# Variants of a minibinder against a GntR family regulator

The target was a DNA-binding GntR family transcriptional regulator from Alphaproteobacteria.

Target sequence: MAGDAIADLFVDRILEGLNAPGSRLTEREIASVAGCTHARAREALHHLEKAGAVRMFRHRGAVVLSAEDAPPQEIEAVWARLLSLLETLAGERLSASNSDLDARARFAAETAQLDRLGALAGDLKLTVLLKRLALHRAIVSVSA

Starting binder sequence: SGHSKEYIDMVKDYIEDFAPKADEKLSEKDAKEFFKLFDEWKKVDEEEEEDPENAKKYYKQMSELIMKILDVIEKM

Backbone model:
């Protein structure tokens, strides 16, 4: 299993509440859960950091992001401004998610829409930034 | 309120990527305003590096400038 696929597995685990916001996430845990080498687990940690799910910690560990890393008001203000920009460039609005979906399914639906809007807008960097913000928002919404 | 460095770093990459495109993407007036704000932001960033004991003050200033910069970019 490639490091990015392992990272996606752990995004799902975080959004399902199996790895709490603010908790440590180690190469050893990833290797154990995914049944992979430590080298693959390290690759997965770097992918998780790039996705905005974890903050890297010294000596090969990470911490799952939480509200302590940015106040929710701050994240929402930046989200609103950057999303408005993407929508303007794309000529289309992000649709509200189905309220029946759990956090994992809502995040997946939201990121699929962001990818579509990003393709219409022709702005990959803005899309990546919004997807990082979307993940942080989703992670914070799972915990109190 | 607390503004975190992670939030600032997330937006920094986008703003810096936009800067070489600003003259093309914005009107002359708006590009001038963009660069004025961008230069102010870079100056605050440099002050923070020289005075990390006051980081929260500088992060607040940088966050306020980020919002103004994003307002200008939206005129594109």
């Amino acid at each position: 299993m490639a490091g990015d696929a392992i990272a996606d597995l752990f995004v799902d685990r975080i959004l399902e509440g199996l790895n709490a916001p603010g908790s440590r996430l180690t190469e050893r845990e990833i290797a154990s859960v995914a049944g992979c080498t430590h080298a693959r687990a390290r690759e997965a940690l770097h992918h998780l950091e790039k996705a905005g799910a974890v903050r890297m910690f010294r000596h090969r560990g990470a911490v799952v992001l939480s509200a302590e890393d940015a106040p929710p008001q701050e994240i929402e203000a930046v989200w609103a401004r950057l999303l408005s920009l993407l929508e303007t460039l794309a000529g289309e609005r992000l649709s509200a998610s189905n309220s029946d979906l759990d956090a994992r399914a809502r995040f997946a639906a939201e990121t699929a829409q962001l990818d579509r809007l990003g393709a219409l807008a022709g702005d990959l960097k803005l899309t990546v930034l919004l997807k990082r913000l979307a993940l942080h928002r989703a992670i914070v919404s799972v915990s109190a | 309120s607390g503004h975190s460095k992670e939030y600032i770093d997330m937006v920094k990459d986008y703003i810096e990527d936009f800067a070489p495109k600003a003259d093309e993407k914005l009107s002359e007036k708006d590009a001038k305003e963009f660069f004025k704000l961008f230069d102010e932001w870079k100056k605050v960033d440099e002050e923070e590096e020289e005075d990390p004991e006051n980081a929260k003050k500088y992060y607040k200033q940088m966050s306020e400038l980020i919002m103004k910069i994003l307002d200008v970019i939206e005129k594109m």

None of these binders was made or assayed, and all structures and effects on binding are predictions.

## 1. S4N + D17W

In the starting design, which was the first template, S4 of the binder's N-terminal loop grazed target D69, A70 and E74, while D17 in helix 1 rested against target K125. The variant was a comparable predicted binder and was not kept. N4 met target P71 and formed a backbone-to-backbone hydrogen bond with D69, W17 lay against target D123 and K125, and binder D13 gained a salt bridge to target R132. These added contacts brought no evident benefit.

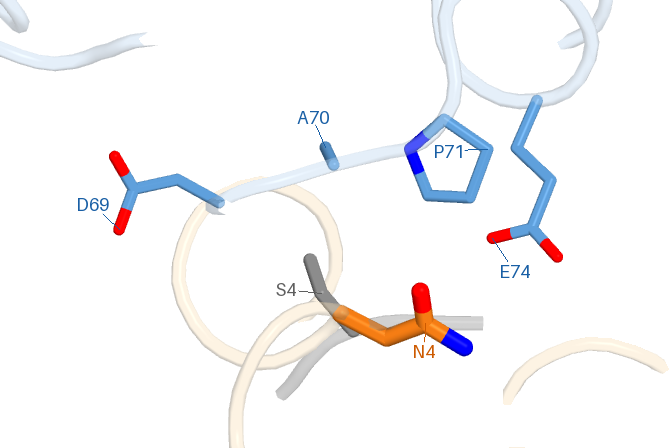
The S4N edit, with the old side chain in gray, the new one in orange and target D69, A70, P71 and E74 in blue. Each close-up shows one of several predicted models, with close polar atoms joined by dashes; the text follows the consensus of the predictions, so the two can differ.

## 2. S4A + Y7I

Both edits removed a hydroxyl from the binder, one at the loosely engaged S4 and the other at Y7, which lay in helix 1 against target E74 and V78. Predicted binding was about the same, and the template stood. A4 only brushed the target, while I7 contacted target A70, I75 and V78. A branched aliphatic side chain could apparently substitute for the ring on this largely nonpolar patch.

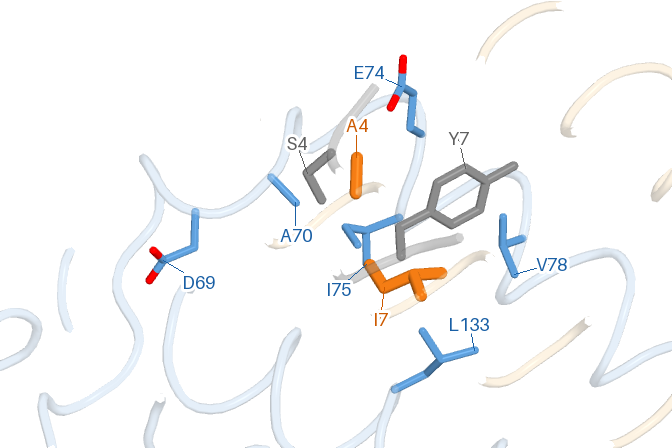
Y7I and S4A beside target D69, A70, E74, I75, V78 and L133.

## 3. S4P + E74N

Proline replaced binder S4, and asparagine replaced the binder's E74, a helix 3 residue in marginal contact with target R81, S84 and L85. The result was a far better predicted binder, which became the template.

P4 settled against target A70. N74 hydrogen-bonded to the backbone of target R81 and L85 and packed against L85. Binder Y7 and S63 also gained hydrogen bonds to target E74, and binder L70 reached target R81. Proline may have stiffened the loop, and the short neutral amide may have fitted the target helix more closely, but their contributions were not separated.

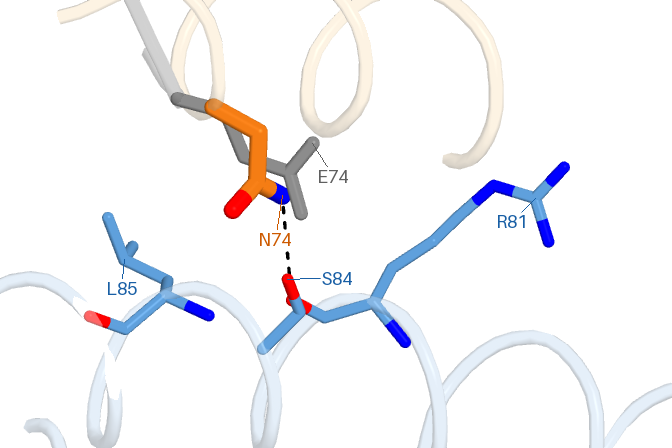
The binder's E74N edit with target R81, S84 and L85.

## 4. S1N + H3F + N74Q

In the binder's loop, S1 skimmed target E68, and H3 skimmed target D69 and A70. Binder N74 held the backbone of target R81 and L85. Editing all three gave a far poorer predicted binder, which was discarded.

N1 made little contact, and F3 lay on target E74 and V78, where binder Y7 lost contacts as it moved toward target L133 and H136. Q74 kept the bond to R81 but lost L85. The extra methylene probably misplaced the amide, although the rearrangement around Y7 may also have mattered.

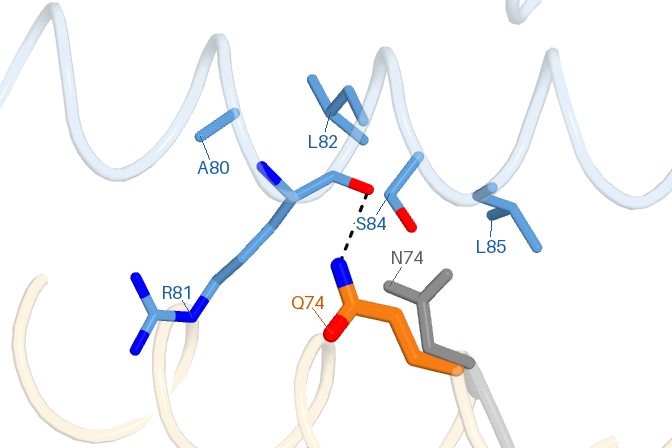
N74Q alongside target A80, R81, L82, S84 and L85.

## 5. D17Y + K57E

Binder D17 formed a salt bridge with target K125 in the template, whereas K57 in helix 3 had no lasting target contact. The variant was neither a better nor a poorer predicted binder, and it was set aside. Y17 still leaned on K125, and E57 stayed off the interface. The salt bridge thus seemed dispensable, as ion pairs exposed to water often are.

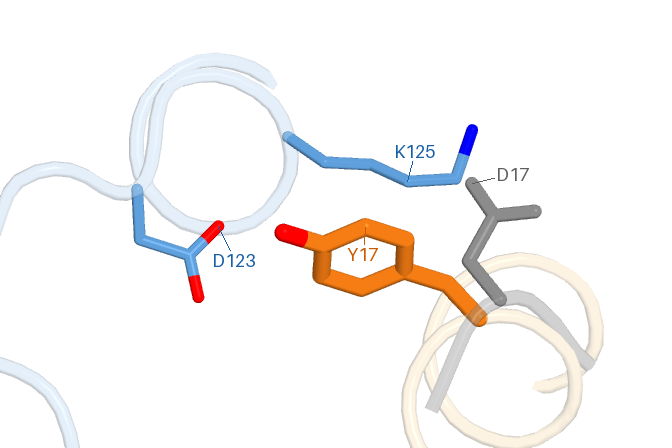
D17Y near target D123 and K125.

## 6. E6R + Y14E

In binder helix 1, E6 made only glancing contact with target V54, L65 and R132. Y14 packed among target L85, K125, L126 and L129 and hydrogen-bonded to D123. This pair of edits produced a far poorer predicted binder and was dropped.

R6 reached target L65 but sat near the positive R132. E14 retained packing only with target L126 and brought its carboxylate close to D123. Lost aromatic packing and charge repulsion at both sites were the likely costs.

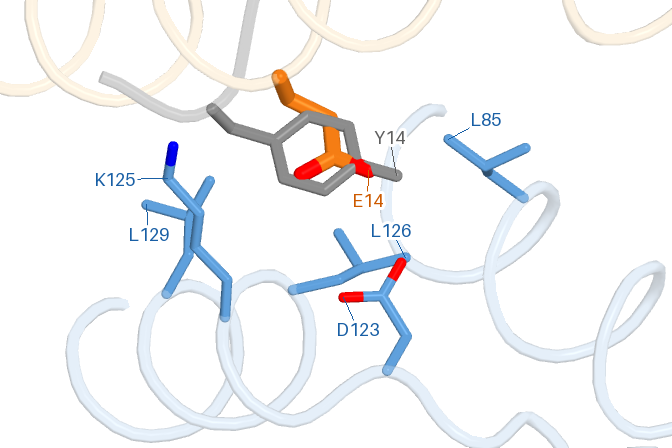
Y14E among target L85, D123, K125, L126 and L129.

## 7. D17E + I73V

Binder D17, paired with target K125, was lengthened, and I73, which rested on target L85 from helix 3, was shortened. The variant was a poorer predicted binder, so the template remained. E17 preserved the salt bridge and V73 still touched L85, leaving no lost contact to explain the result. One possibility was that valine covered the leucine less fully.

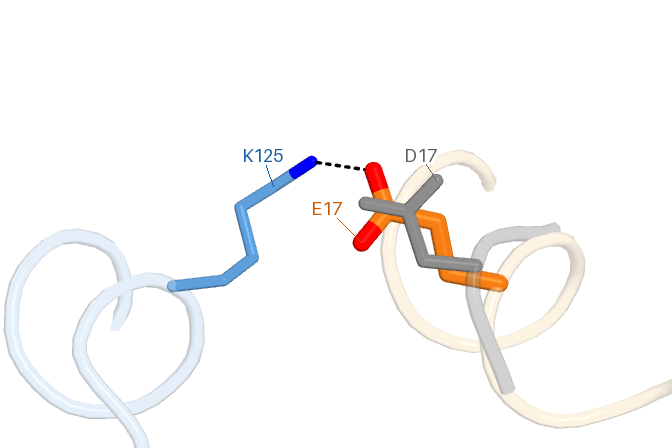
D17E next to target K125.

## 8. P4I + I73M

These edits changed binder P4, which sat against target A70, and I73, which sat against target L85. A better predicted binder resulted, and both were carried forward.

I4 contacted target E74, and M73 stayed on L85. Binder H3 gained target D69, while Y7 gave up its bond to target E74 and its contact with V78 for R132 and L133. Binder Y14 lost target L129. The longer, flexible methionine may have conformed better to L85, though the shifts near the N-terminus could also have contributed.

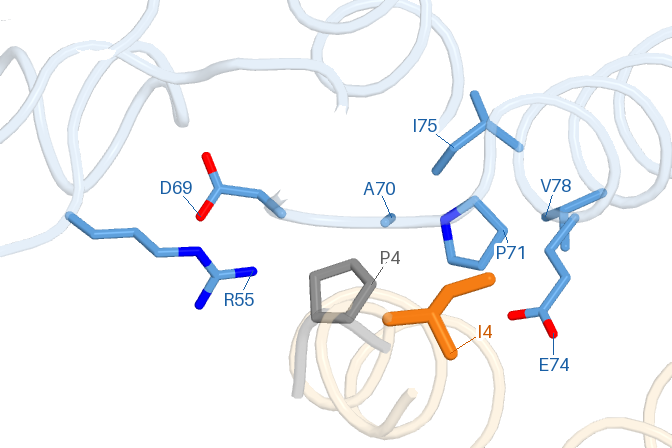
P4I with target residues including A70, P71, E74 and I75.

## 9. D71Q + M76F

D71 in binder helix 3 formed a salt bridge with target R81, and the C-terminal M76 lay against target L89. With both replaced, the design was a far poorer predicted binder and was not retained. The neutral Q71 scarcely reached R81, and F76 moved from L89 to target L85 and T88. The broken ion pair, a poor fit of the rigid ring, or both could have accounted for the decline.

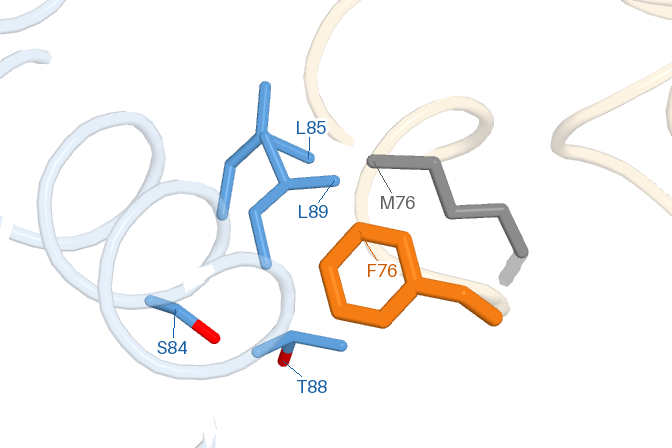
M76F beside target S84, L85, T88 and L89.

## 10. E6Y + M10L

In this template, binder E6 formed a salt bridge with target R132, and M10, one turn along helix 1, touched target L129 and R132. The variant came out level as a predicted binder and was not adopted. Y6 packed against R132 and hydrogen-bonded to it, while L10 kept only L129, and binder Y7 also lost R132. The new tyrosine may have offset the other losses at the arginine.

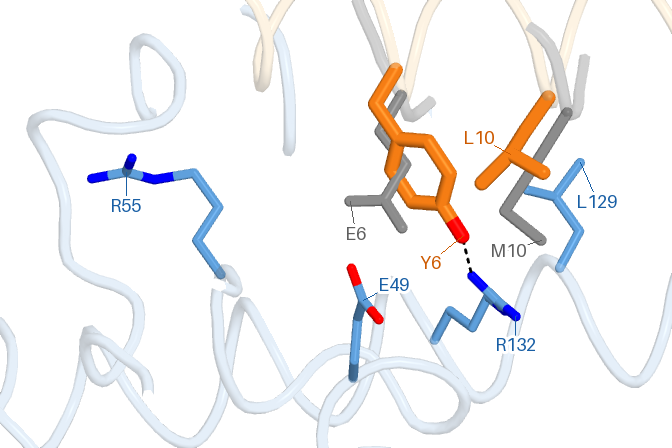
M10L and E6Y with target E49, R55, L129 and R132.

## 11. H3F + I4P

Both edits fell in the binder's N-terminal loop, where H3 contacted target D69 and I4 contacted target E74. Predicted binding hardly moved, and the template was unchanged. F3 spread over target E74, I75 and V78, P4 returned to target A70, and binder M76 gained target T88. The loop appeared to have exchanged one set of contacts for another of similar value.

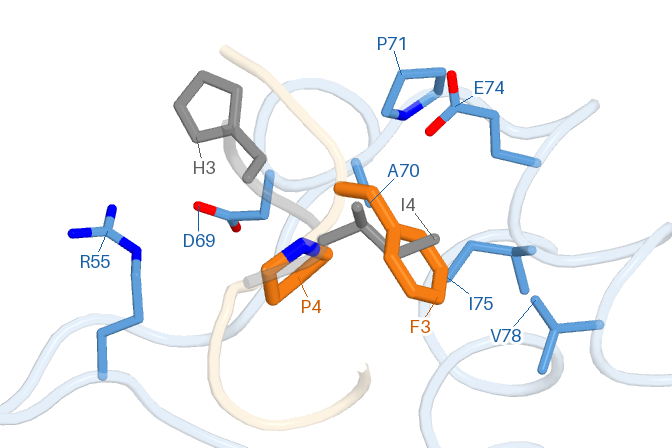
H3F and I4P with target residues including D69, A70, E74, I75 and V78.

## 12. I4Y + M10Y

Tyrosines replaced binder I4, beside target E74, and M10, beside target L129 and R132. This gave a similar predicted binder, which was not taken forward. Y4 touched target A70, P71 and E74 and hydrogen-bonded to E74, while Y10 kept the methionine's partners. Binder S1 gained a bond to the backbone of target D69. Both sites seemed to have room for a ring, with no net advantage.

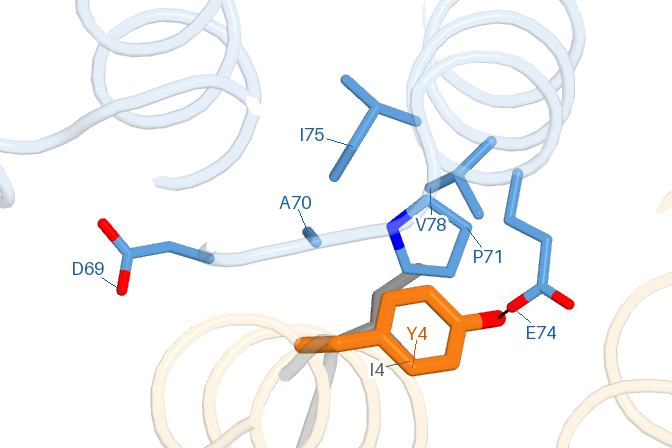
I4Y near target D69, A70, P71, E74, I75 and V78.

## 13. H3K + M76H

The edits lay at opposite ends of the binder, where H3 met target D69 and M76 met target L89. Together they made a poorer predicted binder, and neither was kept. K3 retained D69 and added target L65, but H76 only grazed target L85, T88 and L89. The loss more plausibly arose at position 76, since a polar imidazole is a weak match for a leucine-rich surface.

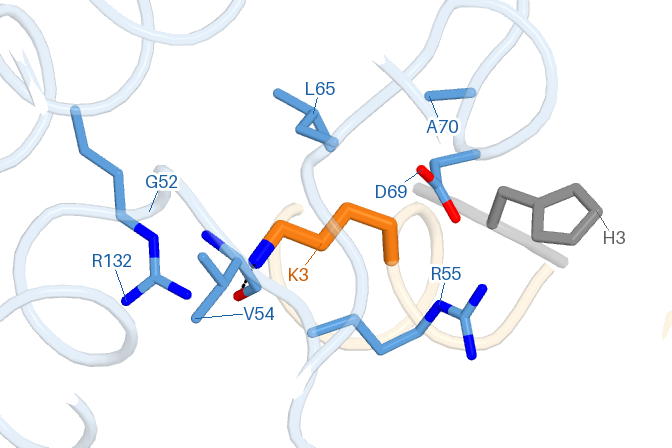
H3K with target residues including L65, D69 and A70.

## 14. E6K + Y14N

Binder E6 was paired with target R132, while Y14 hydrogen-bonded to target D123 and lay against D123, K125 and L126. The variant, a poorer predicted binder, did not replace the template. K6 found a salt bridge with target E49 but pressed against the like-charged R132, and N14 touched only L126. As in variant 6, removal of the ring coincided with a positive charge at position 6, so either could have been responsible.

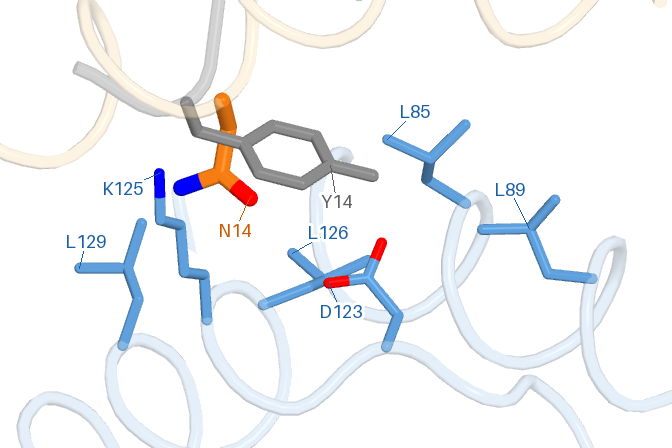
Y14N among target L85, L89, D123, K125, L126 and L129.

## 15. H3L + I4P + W41F

Binder H3 and I4, in contact with target D69 and E74 respectively, were edited along with W41, a helix 2 residue without stable target contact. The combination was a better predicted binder and became the template.

L3 packed against target E74, I75 and V78, P4 met target A70, and binder M76 gained target T88. F41 remained off the interface. Variant 11 had made the same contacts without benefit, so the gain presumably came from a closer fit of leucine than phenylalanine, from an effect of F41 on the binder's own fold, or from both.

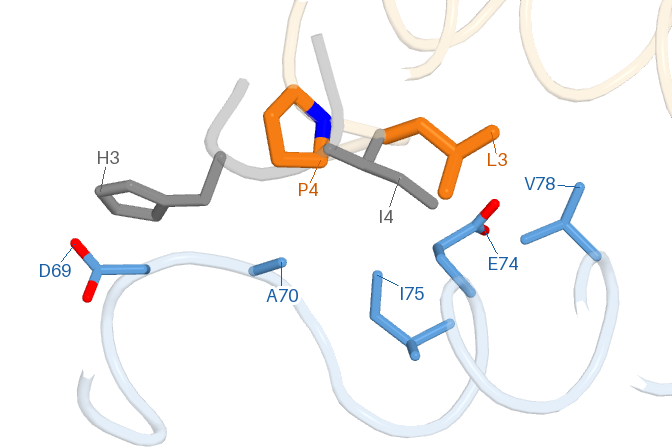
H3L and I4P, with the old binder laid onto the new pose, beside target D69, A70, E74, I75 and V78.

## 16. D17R + L70E

Binder D17 formed its salt bridge with target K125, and L70 in helix 3 nestled against target R81 and L82. The edited design was a far poorer predicted binder and was discarded. It could not be placed reliably on the target, so its contacts were unknown. E70 would probably have forced a charge into a nonpolar contact, and R17 may have repelled K125.

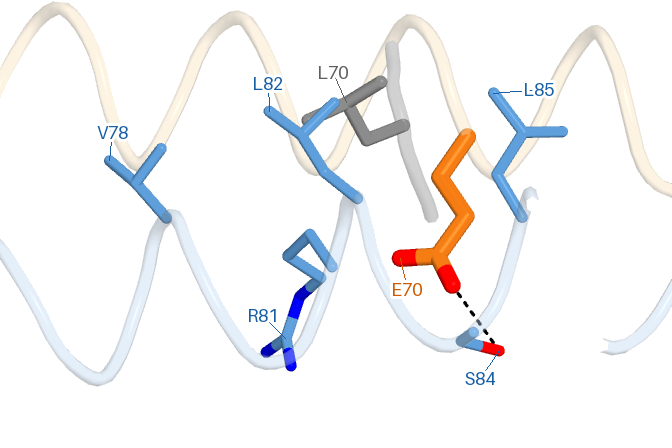
L70E with target V78, R81, L82, S84 and L85.

## 17. P4N + S63V + M76L

Binder P4 rested on target A70, S63 in helix 3 brushed target E74, and M76 lay against target T88 and L89. The three edits yielded a poorer predicted binder, leaving the template in place.

N4 made only faint contact with target D69, V63 packed against target E74, and L76 touched target L85, T88 and L89. Binder Y14 gained L85, but M73 lost it, L3 lost target V78, and M67 lost a backbone hydrogen bond to target R81. Small shifts across the interface may have outweighed the added packing.

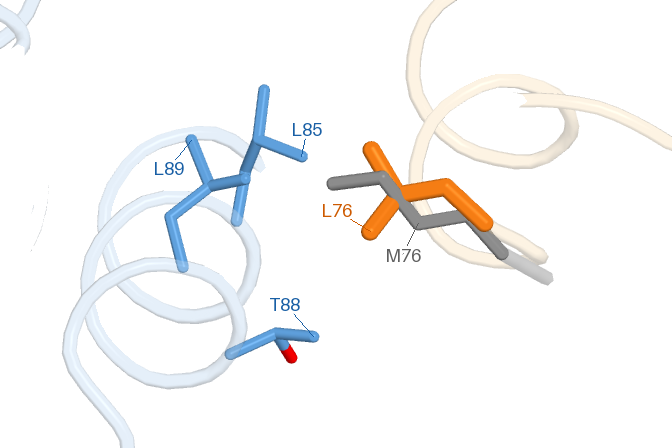
M76L beside target L85, T88 and L89.

## 18. Y7L + D17E

Binder Y7 contacted target I75, R132, L133 and H136 and hydrogen-bonded to H136, while D17 was paired with target K125. The variant was about as good a predicted binder as the template, which was retained. L7 kept R132 and L133, and E17 touched K125 but approached the negative target D123. Binder V11 gained target L129, perhaps in compensation. The tolerance of D17E here pointed to I73V as the likelier cause of the decline in variant 7.

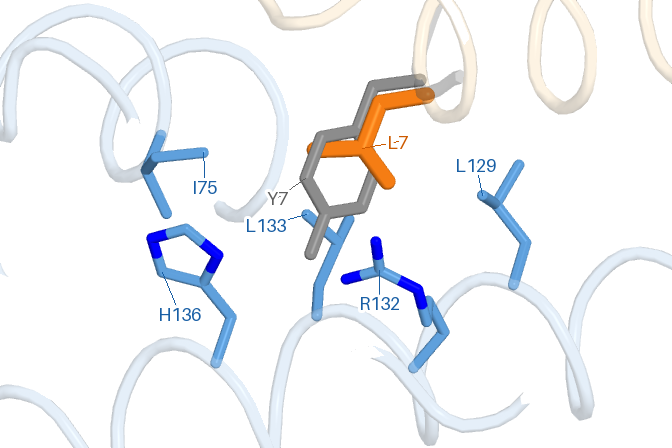
Y7L with target I75, L129, R132, L133 and H136.

## 19. Y7I + D13Y

Binder Y7, bonded to target H136 and packed against I75, R132 and L133, was edited together with D13, which skimmed target K125 from helix 1. No clear change in predicted binding followed, and the edits were not kept. I7 held only L133, and Y13 made no lasting target contact. Binder V11 again gained target L129, while M76 lost target T88. The tyrosine's ring and hydroxyl once more seemed inessential at position 7.

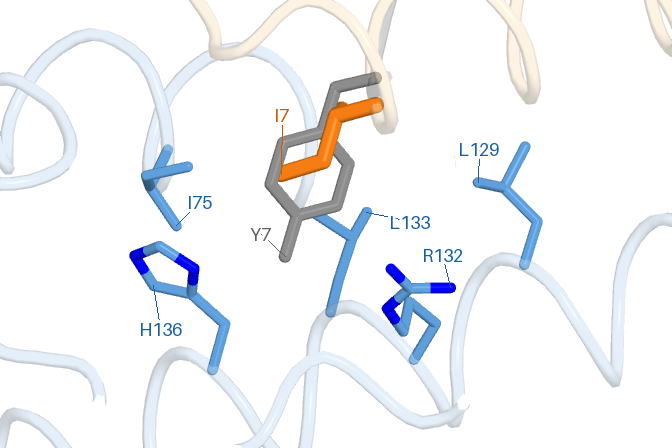
Y7I near target I75, L129, R132, L133 and H136.

## The final design and what the target favors

Variant 15 was the best design overall, a far better predicted binder than the start, with a confidently modelled interface. It carried H3L + S4P + W41F + I73M + E74N.

Final binder sequence: SGLPKEYIDMVKDYIEDFAPKADEKLSEKDAKEFFKLFDEFKKVDEEEEEDPENAKKYYKQMSELIMKILDVMNKM

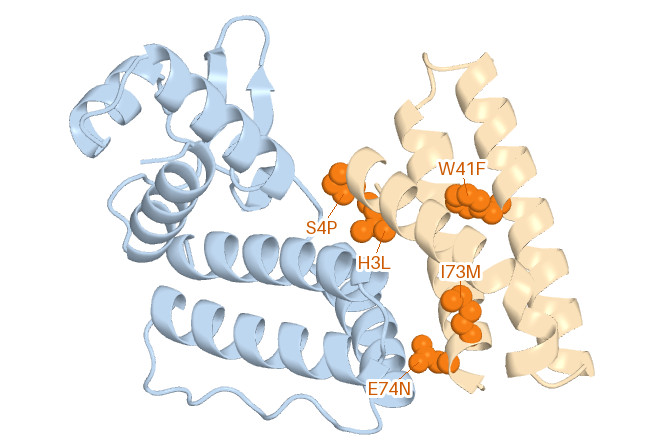
The whole final complex, with the target in pale blue, the binder in pale orange and side chains that differ from the start as orange spheres.

The predictions favored a nonpolar face along binder helix 3 and the C-terminus, with M67 on target A77, V78 and R81, L70 on target R81 and L82, M73 on target L85, and M76 on target T88 and L89. Two short polar side chains completed it: D71 paired with target R81, and N74 bonded to target S84 and the backbone of R81 and L85.

In helix 1, the favored designs kept the aromatic Y14 against target D123, K125 and L126. Binder positions 7 and 10 accepted several hydrophobic or aromatic side chains, and position 17 accepted acidic or aromatic ones. In the N-terminal loop, the best design placed L3 on target E74, I75 and V78 and P4 on target A70, although other residues were tolerated there.

The predictions disfavored variants with positive charge at binder position 6 or 17, a smaller polar residue at 14, glutamate at 70, valine at 73, glutamine at 71 or 74, or any of the replacements tried for M76. Each of these came with other edits, so its individual cost remained an inference. Extra contacts alone often brought no predicted gain.